The target is a bacterial BrnT family toxin.

Target sequence: MFEFDPNKSASNLEKHGIDFITAQQLWQDDYRLAVPAKTQGEERFALIAKLNQKVWTAVYTERGGNIRIISVRRAREKEEQLYEHYGI

Starting minibinder: MTAKEAVENYLREQGFEVIEDPDDLYEGSVVVDKALPSKSEEDGRLLYNINVEDETSFWEIYVDQETIEIVKVDRFLLL

This is the structural model for those sequences.
Amino acid sequence: MFEFDPNKSASNLEKHGIDFITAQQLWQDDYRLAVPAKTQGEERFALIAKLNQKVWTAVYTERGGNIRIISVRRAREKEEQLYEHYGI
Amino acid sequence: MTAKEAVENYLREQGFEVIEDPDDLYEGSVVVDKALPSKSEEDGRLLYNINVEDETSFWEIYVDQETIEIVKVDRFLLL
């Protein structure tokens, strides 16, 4: 279901305060917002979702029915506004 | 020169200012993450994968482990 590079997960925890194991819970938010990223290469998506009273943005890709988490950070103001506007 | 430094130099040549704290991102600045080992899916080439963040985009930059040359730059406009 989920896959990720463990070294990226550890680096993300150090830099952004969340690892990719914890970030998997973002997909349990019924109000999550998934948006495609504009790209010329492989498809990427951004998930805007809430966890522990904070809104996060996860960059991910889908391969063979698996979700590969690439980076997770706190949602920026515009991303949080988008989540609150549509997620209510 | 390290892979991270090579990526930072590349981004500075593009006109970006490299900063440390992603909470401080502004137009024209980037945060460059540490270089992590990776392997090319196409030919098994040993690379570094470096995540980069700017105000509008997420990037993945790949650097050859031996030569420290940037071999791929993927930029993804988020919102």
């Amino acid at each position: 279901m989920f896959e990720f590079d463990p070294n990226k997960s550890a680096s993300n925890l150090e830099k952004h305060g969340i690892d990719f194991i914890t970030a998997q819970q973002l997909w349990q938010d019924d109000y999550r917002l998934a948006v495609p990223a504009k790209t010329q290469g492989e498809e990427r998506f951004a998930l805007i979702a809430k966890l522990n009273q904070k809104v996060w943005t996860a960059v991910y890709t889908e391969r063979g029915g698996n979700i590969r988490i690439i980076s997770v950070r706190r949602a920026r103001e515009k991303e949080e506004q988008l989540y609150e506007h549509y997620g209510i | 020169m390290t892979a991270k430094e090579a990526v930072e130099n590349y981004l500075r040549e593009q006109g970006f200012e490299v900063i440390e704290d992603p909470d401080d991102l502004y137009e024209g600045s980037v945060v460059v993450d540490k270089a992590l080992p990776s392997k090319s899916e196409e030919d098994g080439r040993l690379l570094y994968n470096i995540n980069v963040e700017d105000e509008t985009s997420f990037w993945e930059i790949y650097v050859d482990q031996e030569t420290i040359e940037i071999v791929k730059v993927d930029r993804f406009l988020l919102l």

All structures and binding changes here are computed predictions of how each variant meets the target, not measurements.

## Step 1: V32W/N49L

Binder V32 grazes target K15, and binder N49 hydrogen-bonds to target K8. What does V32W/N49L do?

Result: Predicted binding is weaker, and no reliable pose emerges. Leucine cannot keep the hydrogen bond and tryptophan may be too bulky, so either could be responsible.

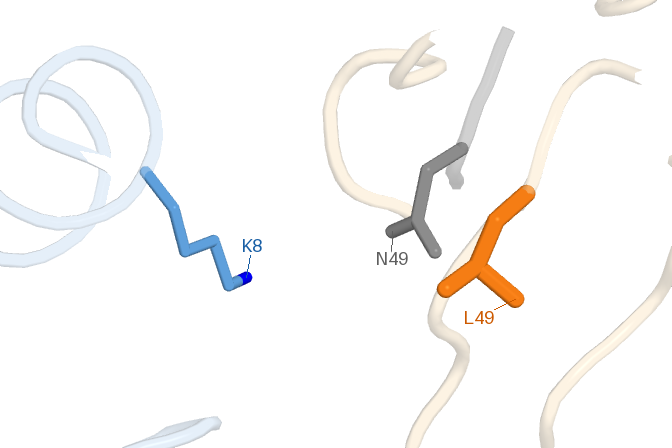
N49L beside target K8, with the old side chain gray, the new one orange and target residues blue. Each close-up shows one of several predicted models, with close polar atoms joined by dashes; a bond that most other predictions lack is treated as absent in the text.

## Step 2: F58N/L79N

Binder F58 rests on target V59, I70 and S71, while binder L79 touches target E79. How does F58N/L79N fare?

Result: Predicted affinity decreases, and the binder's placement is uncertain. Small polar side chains probably replace these nonpolar surfaces poorly.

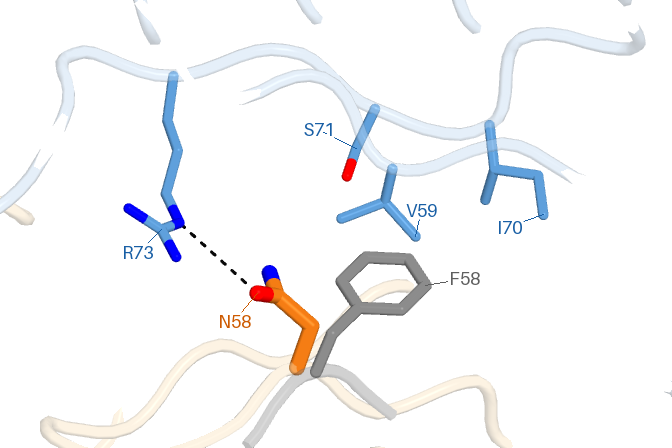
F58N with target V59, I70, S71 and R73.

## Step 3: E60A

Binder E60 forms salt bridges with target K8 and R44 and touches I70. What follows from E60A?

Result: The modelled interaction gets much weaker, with no dependable pose. Alanine cannot pair with either positive residue, suggesting that this carboxylate anchors the binder.

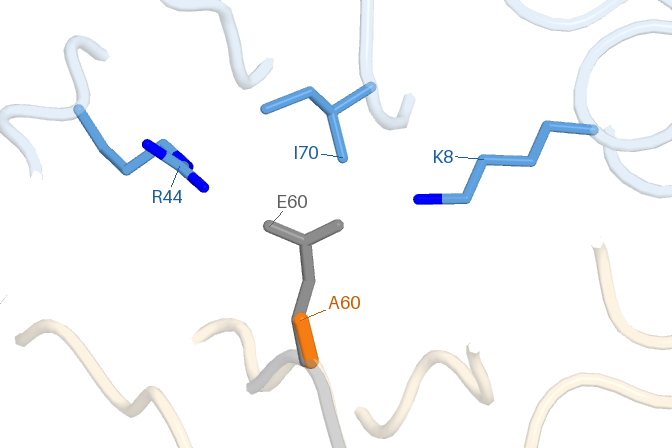
E60A, laid onto the earlier pose, with target K8, R44 and I70.

## Step 4: L78F

Binder L78, in the terminal loop, contacts target V59. What is the effect of L78F?

Result: Predicted affinity is about the same, so the baseline stands. The ring reaches target A37, F45 and A46 as well as V59, but binder L77 loses its packing against target K38, perhaps cancelling the gain.

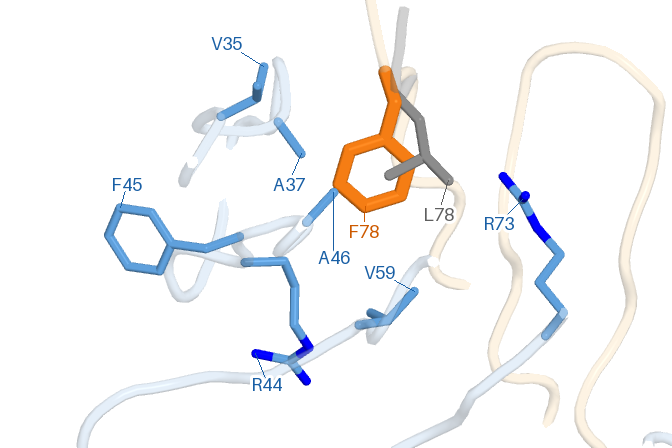
L78F near target A37, F45, A46 and V59.

## Step 5: F76L/L79I

Binder F76 lies against target T39 and R44, and binder L79 against target E79. Where does F76L/L79I rank?

Result: It ranks about level and is not kept. Binder L76 adds target A37 and binder I79 adds target L82, but the backbone hydrogen bond from binder L77 to target K38 is among the contacts lost. Gains and losses may balance.

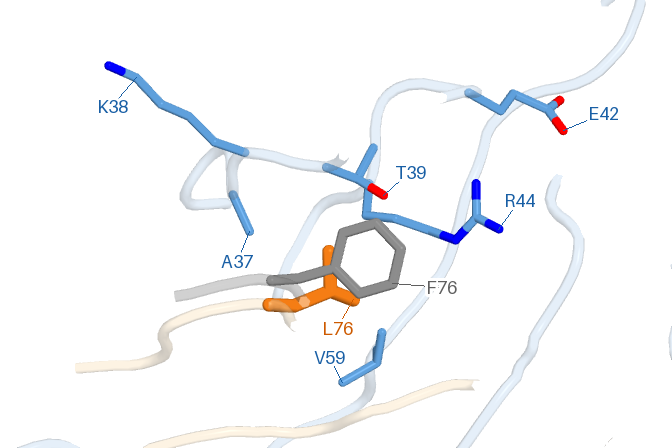
F76L near target A37, T39 and R44.

## Step 6: E55Q

Binder E55 makes a backbone hydrogen bond to target R76. What happens with E55Q?

Result: Predicted binding is essentially unchanged, and E55 stays. The backbone bond survives, and the negative charge appears dispensable.

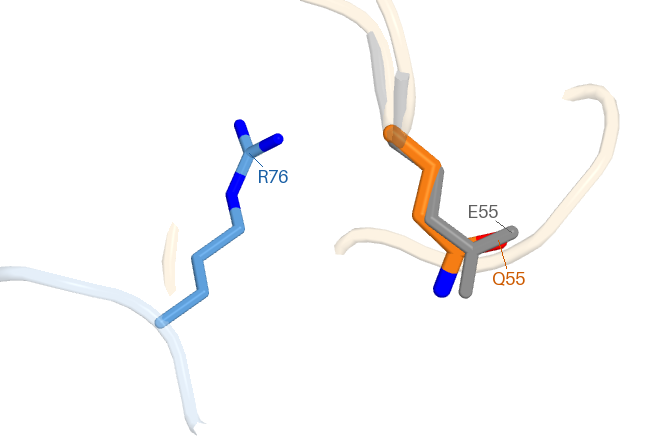
E55Q beside target R76.

## Step 7: D33E/F58Y

Binder D33 hydrogen-bonds to target S11 and forms a salt bridge with K15. Binder F58 covers target V59, I70 and S71. How does D33E/F58Y compare?

Result: The variant ranks lower and has no trustworthy pose. The longer acid may misalign its bonds, or the tyrosine hydroxyl may suit a largely nonpolar patch poorly.

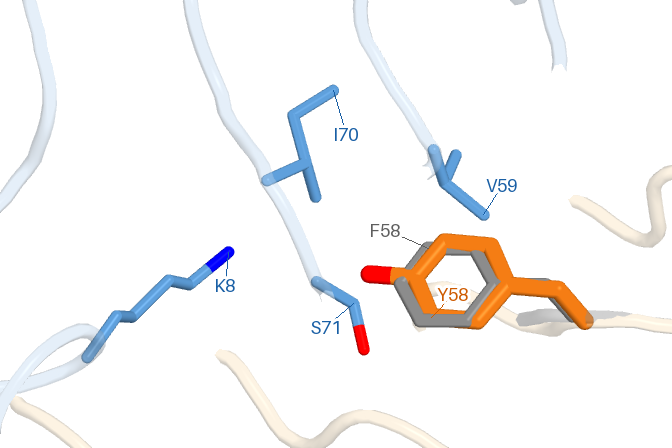
F58Y with target K8, V59, I70 and S71.

## Step 8: F76Y

Binder F76 sits on a strand facing target T39 and R44. What does the added hydroxyl of F76Y do?

Result: Predicted affinity increases, and F76Y enters the baseline. The ring keeps both partners, binder R75 gains a backbone hydrogen bond to target T39, and binder N49 settles against target K8, though binder E60 leaves target I70. Tyrosine may seat the strand better along this polar loop.

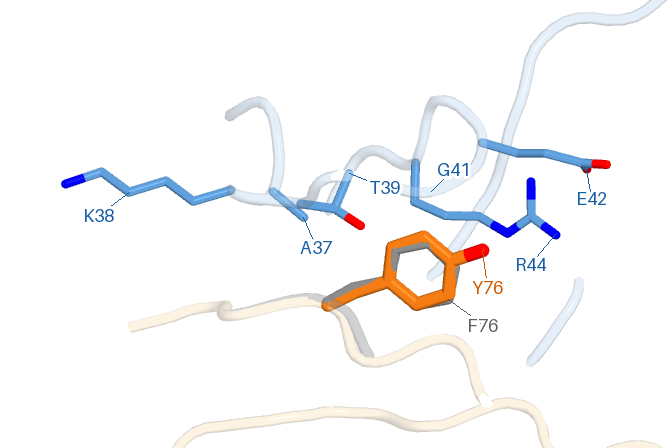
F76Y near target T39, E42 and R44.

## Step 9: E53K/L79Q

Binder E53 forms salt bridges with target R73 and R76, and binder L79 touches target E79. What comes of E53K/L79Q?

Result: Predicted binding is far weaker, with no reliable placement. A lysine facing two arginines is the likely cause, although L79Q may contribute.

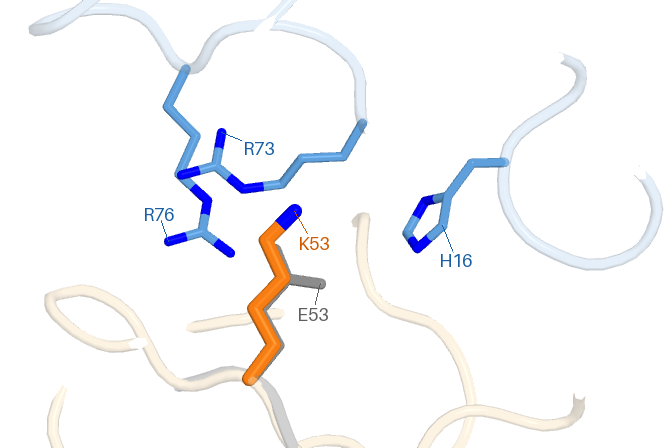
E53K, laid onto the earlier pose, with target H16, R73 and R76.

## Step 10: L36I

Binder L36, on the first strand, leans on helix residues N7 and K8 of the target. How does L36I fare?

Result: The modelled interaction gets stronger, and L36I is kept. Its partners are the same, while binder P22 gains contact with target K15. Isoleucine's preference for strands may help, but the contacts explain little.

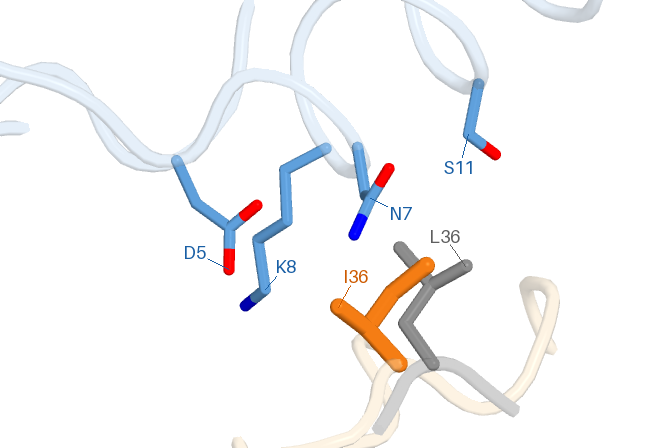
L36I with target D5, N7, K8 and S11.

## Step 11: E55M/L78I

Binder E55 bonds to target R76 through the backbone, and binder L78 now only skims target A37, A46, V59, R73 and E79. What does E55M/L78I do?

Result: This pair ranks higher and joins the baseline. Binder M55 keeps the bond and also lies against target R76, while binder I78 fits against target A46. Either nonpolar contact could supply the gain.

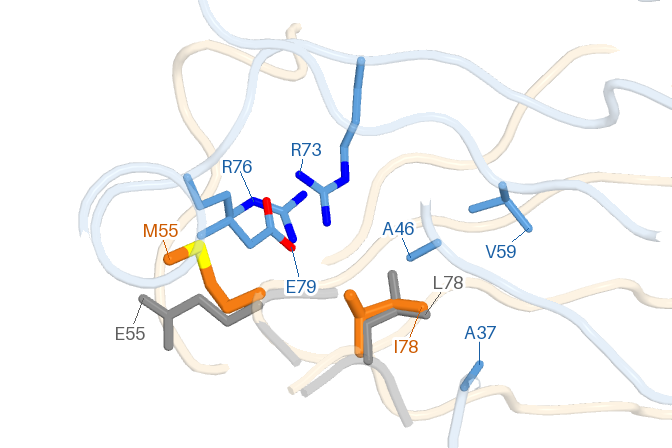
L78I and E55M near target A37, A46 and R76.

## Step 12: P22A

Binder P22 sits in a loop against target K15 and H16. What is the effect of P22A?

Result: Predicted affinity decreases. Alanine only brushes target H16, so the proline ring probably supplies useful surface and may also stiffen the loop.

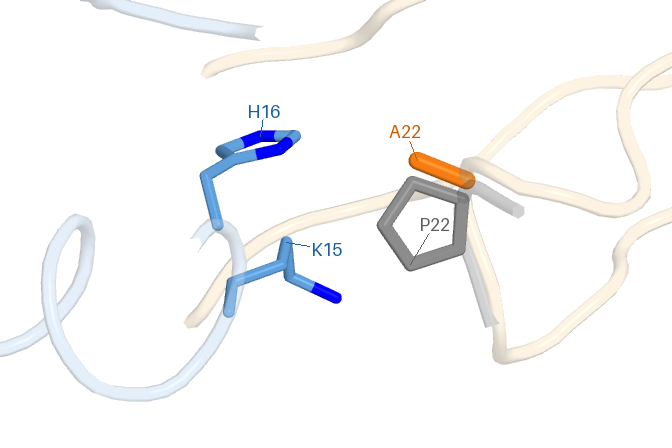
P22A with target K15 and H16.

## Step 13: F58I/Y76F

Binder F58 contacts target V59, I70 and S71, and binder Y76 contacts target T39 and R44. Where does F58I/Y76F rank?

Result: It ranks lower. Binder F76 keeps both partners, but binder I58 misses target I70 and binder I36 loses target K8. Undoing step 8 plausibly costs something, leaving isoleucine's own effect unclear.

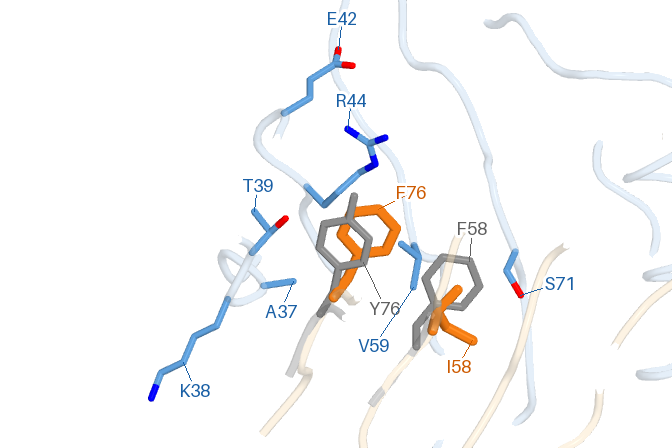
Y76F and F58I near target T39, R44, V59 and S71.

## Step 14: L79F

Binder L79 now touches target helix residues E79 and L82. What happens with L79F?

Result: The modelled interaction gets weaker. The ring additionally reaches target I48, while binder N51 loses packing against target K8. The extra bulk may shift the binder, though the contacts do not settle this.

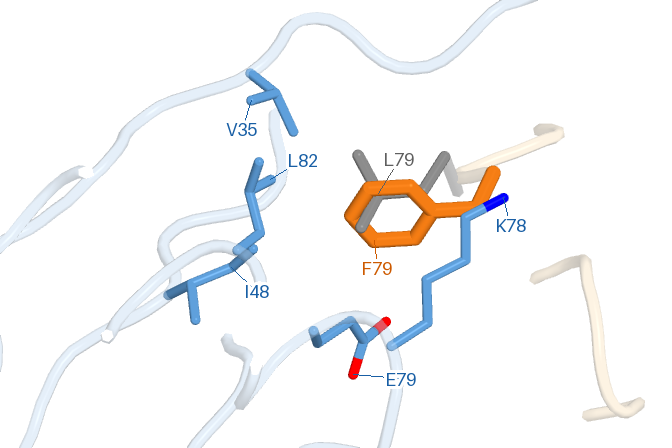
L79F near target I48, E79 and L82.

## Step 15: F58L/L77M

Binder F58 meets target V59, I70 and S71. Binder L77 lies against target K38 and shares a backbone hydrogen bond with it. How does F58L/L77M compare?

Result: Predicted binding is stronger, and both changes are kept. Binder L58 gives up target I70, and binder M77 preserves the K38 contacts. Binder E60 regains its salt bridge to target K8, and binder L79 reaches target K78. The fit may be closer overall, but neither change is isolated.

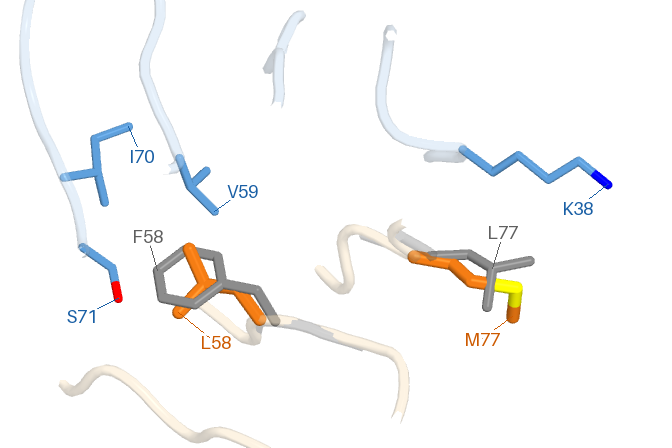
F58L and L77M with target K38, V59, I70 and S71.

## Step 16: L25R

Binder L25, in a loop, makes slight contact with target R76. What follows from L25R?

Result: Predicted affinity decreases sharply. The new arginine sits near target R73, and binder E53 loses its salt bridge to target R76. Repulsion between like charges probably disturbs this patch.

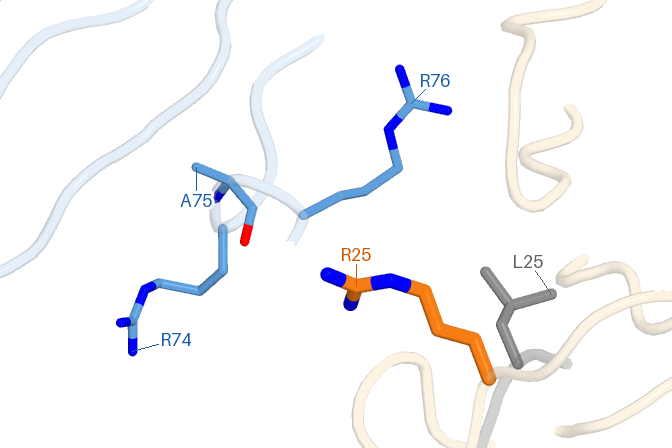
L25R with target R74, A75 and R76.

## Step 17: M77E

Binder M77 contacts target K38 and pairs with its backbone. What does M77E do?

Result: The modelled interaction holds about steady, and M77 stays. Glutamate keeps both contacts without forming a salt bridge, suggesting that the backbone matters most here.

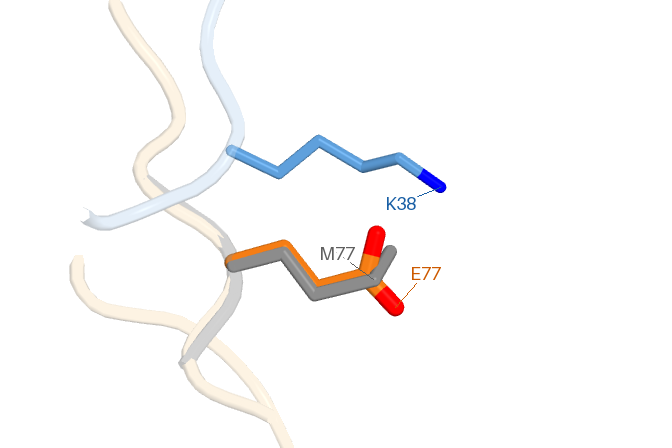
M77E beside target K38.

## Step 18: D54N/L58M

Binder D54 makes a backbone hydrogen bond to target R76, and binder L58 rests on target V59 and S71. How does D54N/L58M fare?

Result: It ranks far lower. Binder N54 keeps the bond, and binder M58 trades target S71 for I70. Binder R75, I78 and L79 lose contacts with target T39, A37 and K78, respectively. Either lost charge near the target's arginines or a shift caused by methionine could explain the drop.

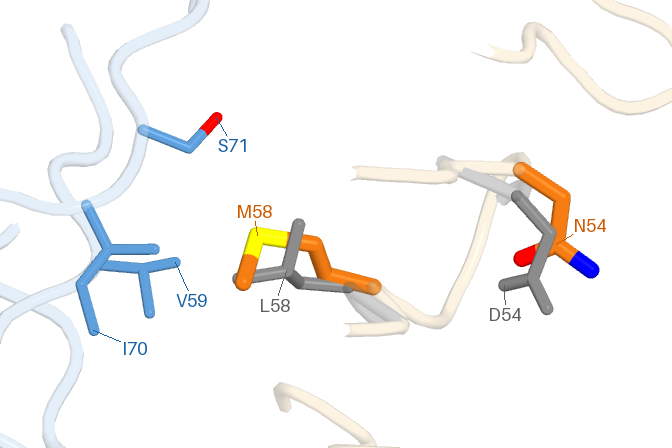
L58M and D54N, with target V59, I70 and S71.

## Step 19: D74T

Binder D74, on the last strand, grazes target G41. What is the effect of D74T?

Result: Predicted affinity barely moves, and D74 stays. Threonine only skims target T39 and G41, consistent with a peripheral position. Binder E60 loses its salt bridge to target K8 without evident cost.

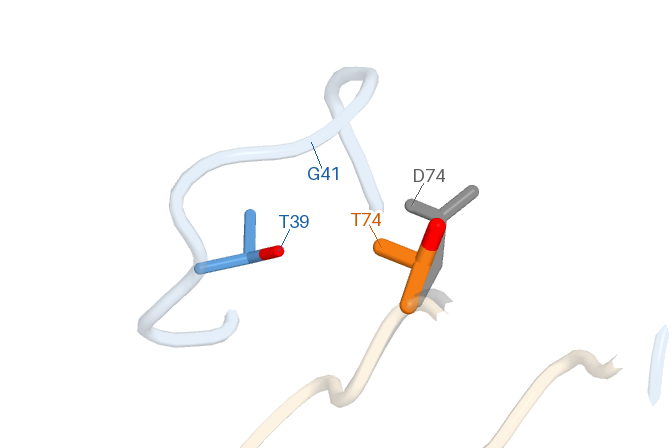
D74T with target T39 and G41.

## What this target wants

The best design carries L36I, E55M, F58L, F76Y, L77M and L78I. It ranks far higher than the start, with a confidently predicted interface.

Final sequence: MTAKEAVENYLREQGFEVIEDPDDLYEGSVVVDKAIPSKSEEDGRLLYNINVEDMTSLWEIYVDQETIEIVKVDRYMIL

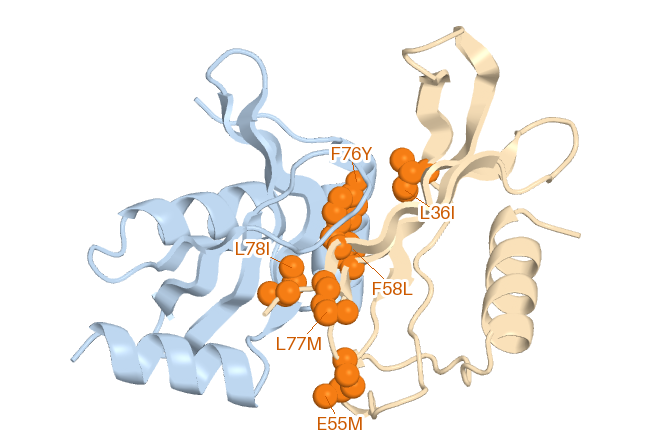
The final complex, with the target pale blue, the binder pale orange and changed side chains as orange spheres.

The predictions favor acids facing the target's positive residues. Binder E60, paired with target R44 and less consistently K8, is the clearest case. Binder E53, paired with target R73 and R76, probably matters too. Retaining binder N49 and N51 preserves hydrogen bonds to target K8.

For packing, they favor binder P22 against target K15 and H16, isoleucine at binder 36 against target N7 and K8, and tyrosine at binder 76 against target T39 and R44. Nonpolar side chains at binder 55, 58 and 78 also appear suitable, although those gains come from paired changes. Leucine remains the preferred choice at binder 79. Binder 77 mainly supplies a backbone bond to target K38 and tolerates different side chains, as does the peripheral binder 74.

The predictions argue against removing the acid at binder 60, shrinking binder P22, or placing positive charge near target R73 and R76. Extra bulk deserves caution too: phenylalanine at binder 78 or 79 touches more of the target without improving predicted affinity.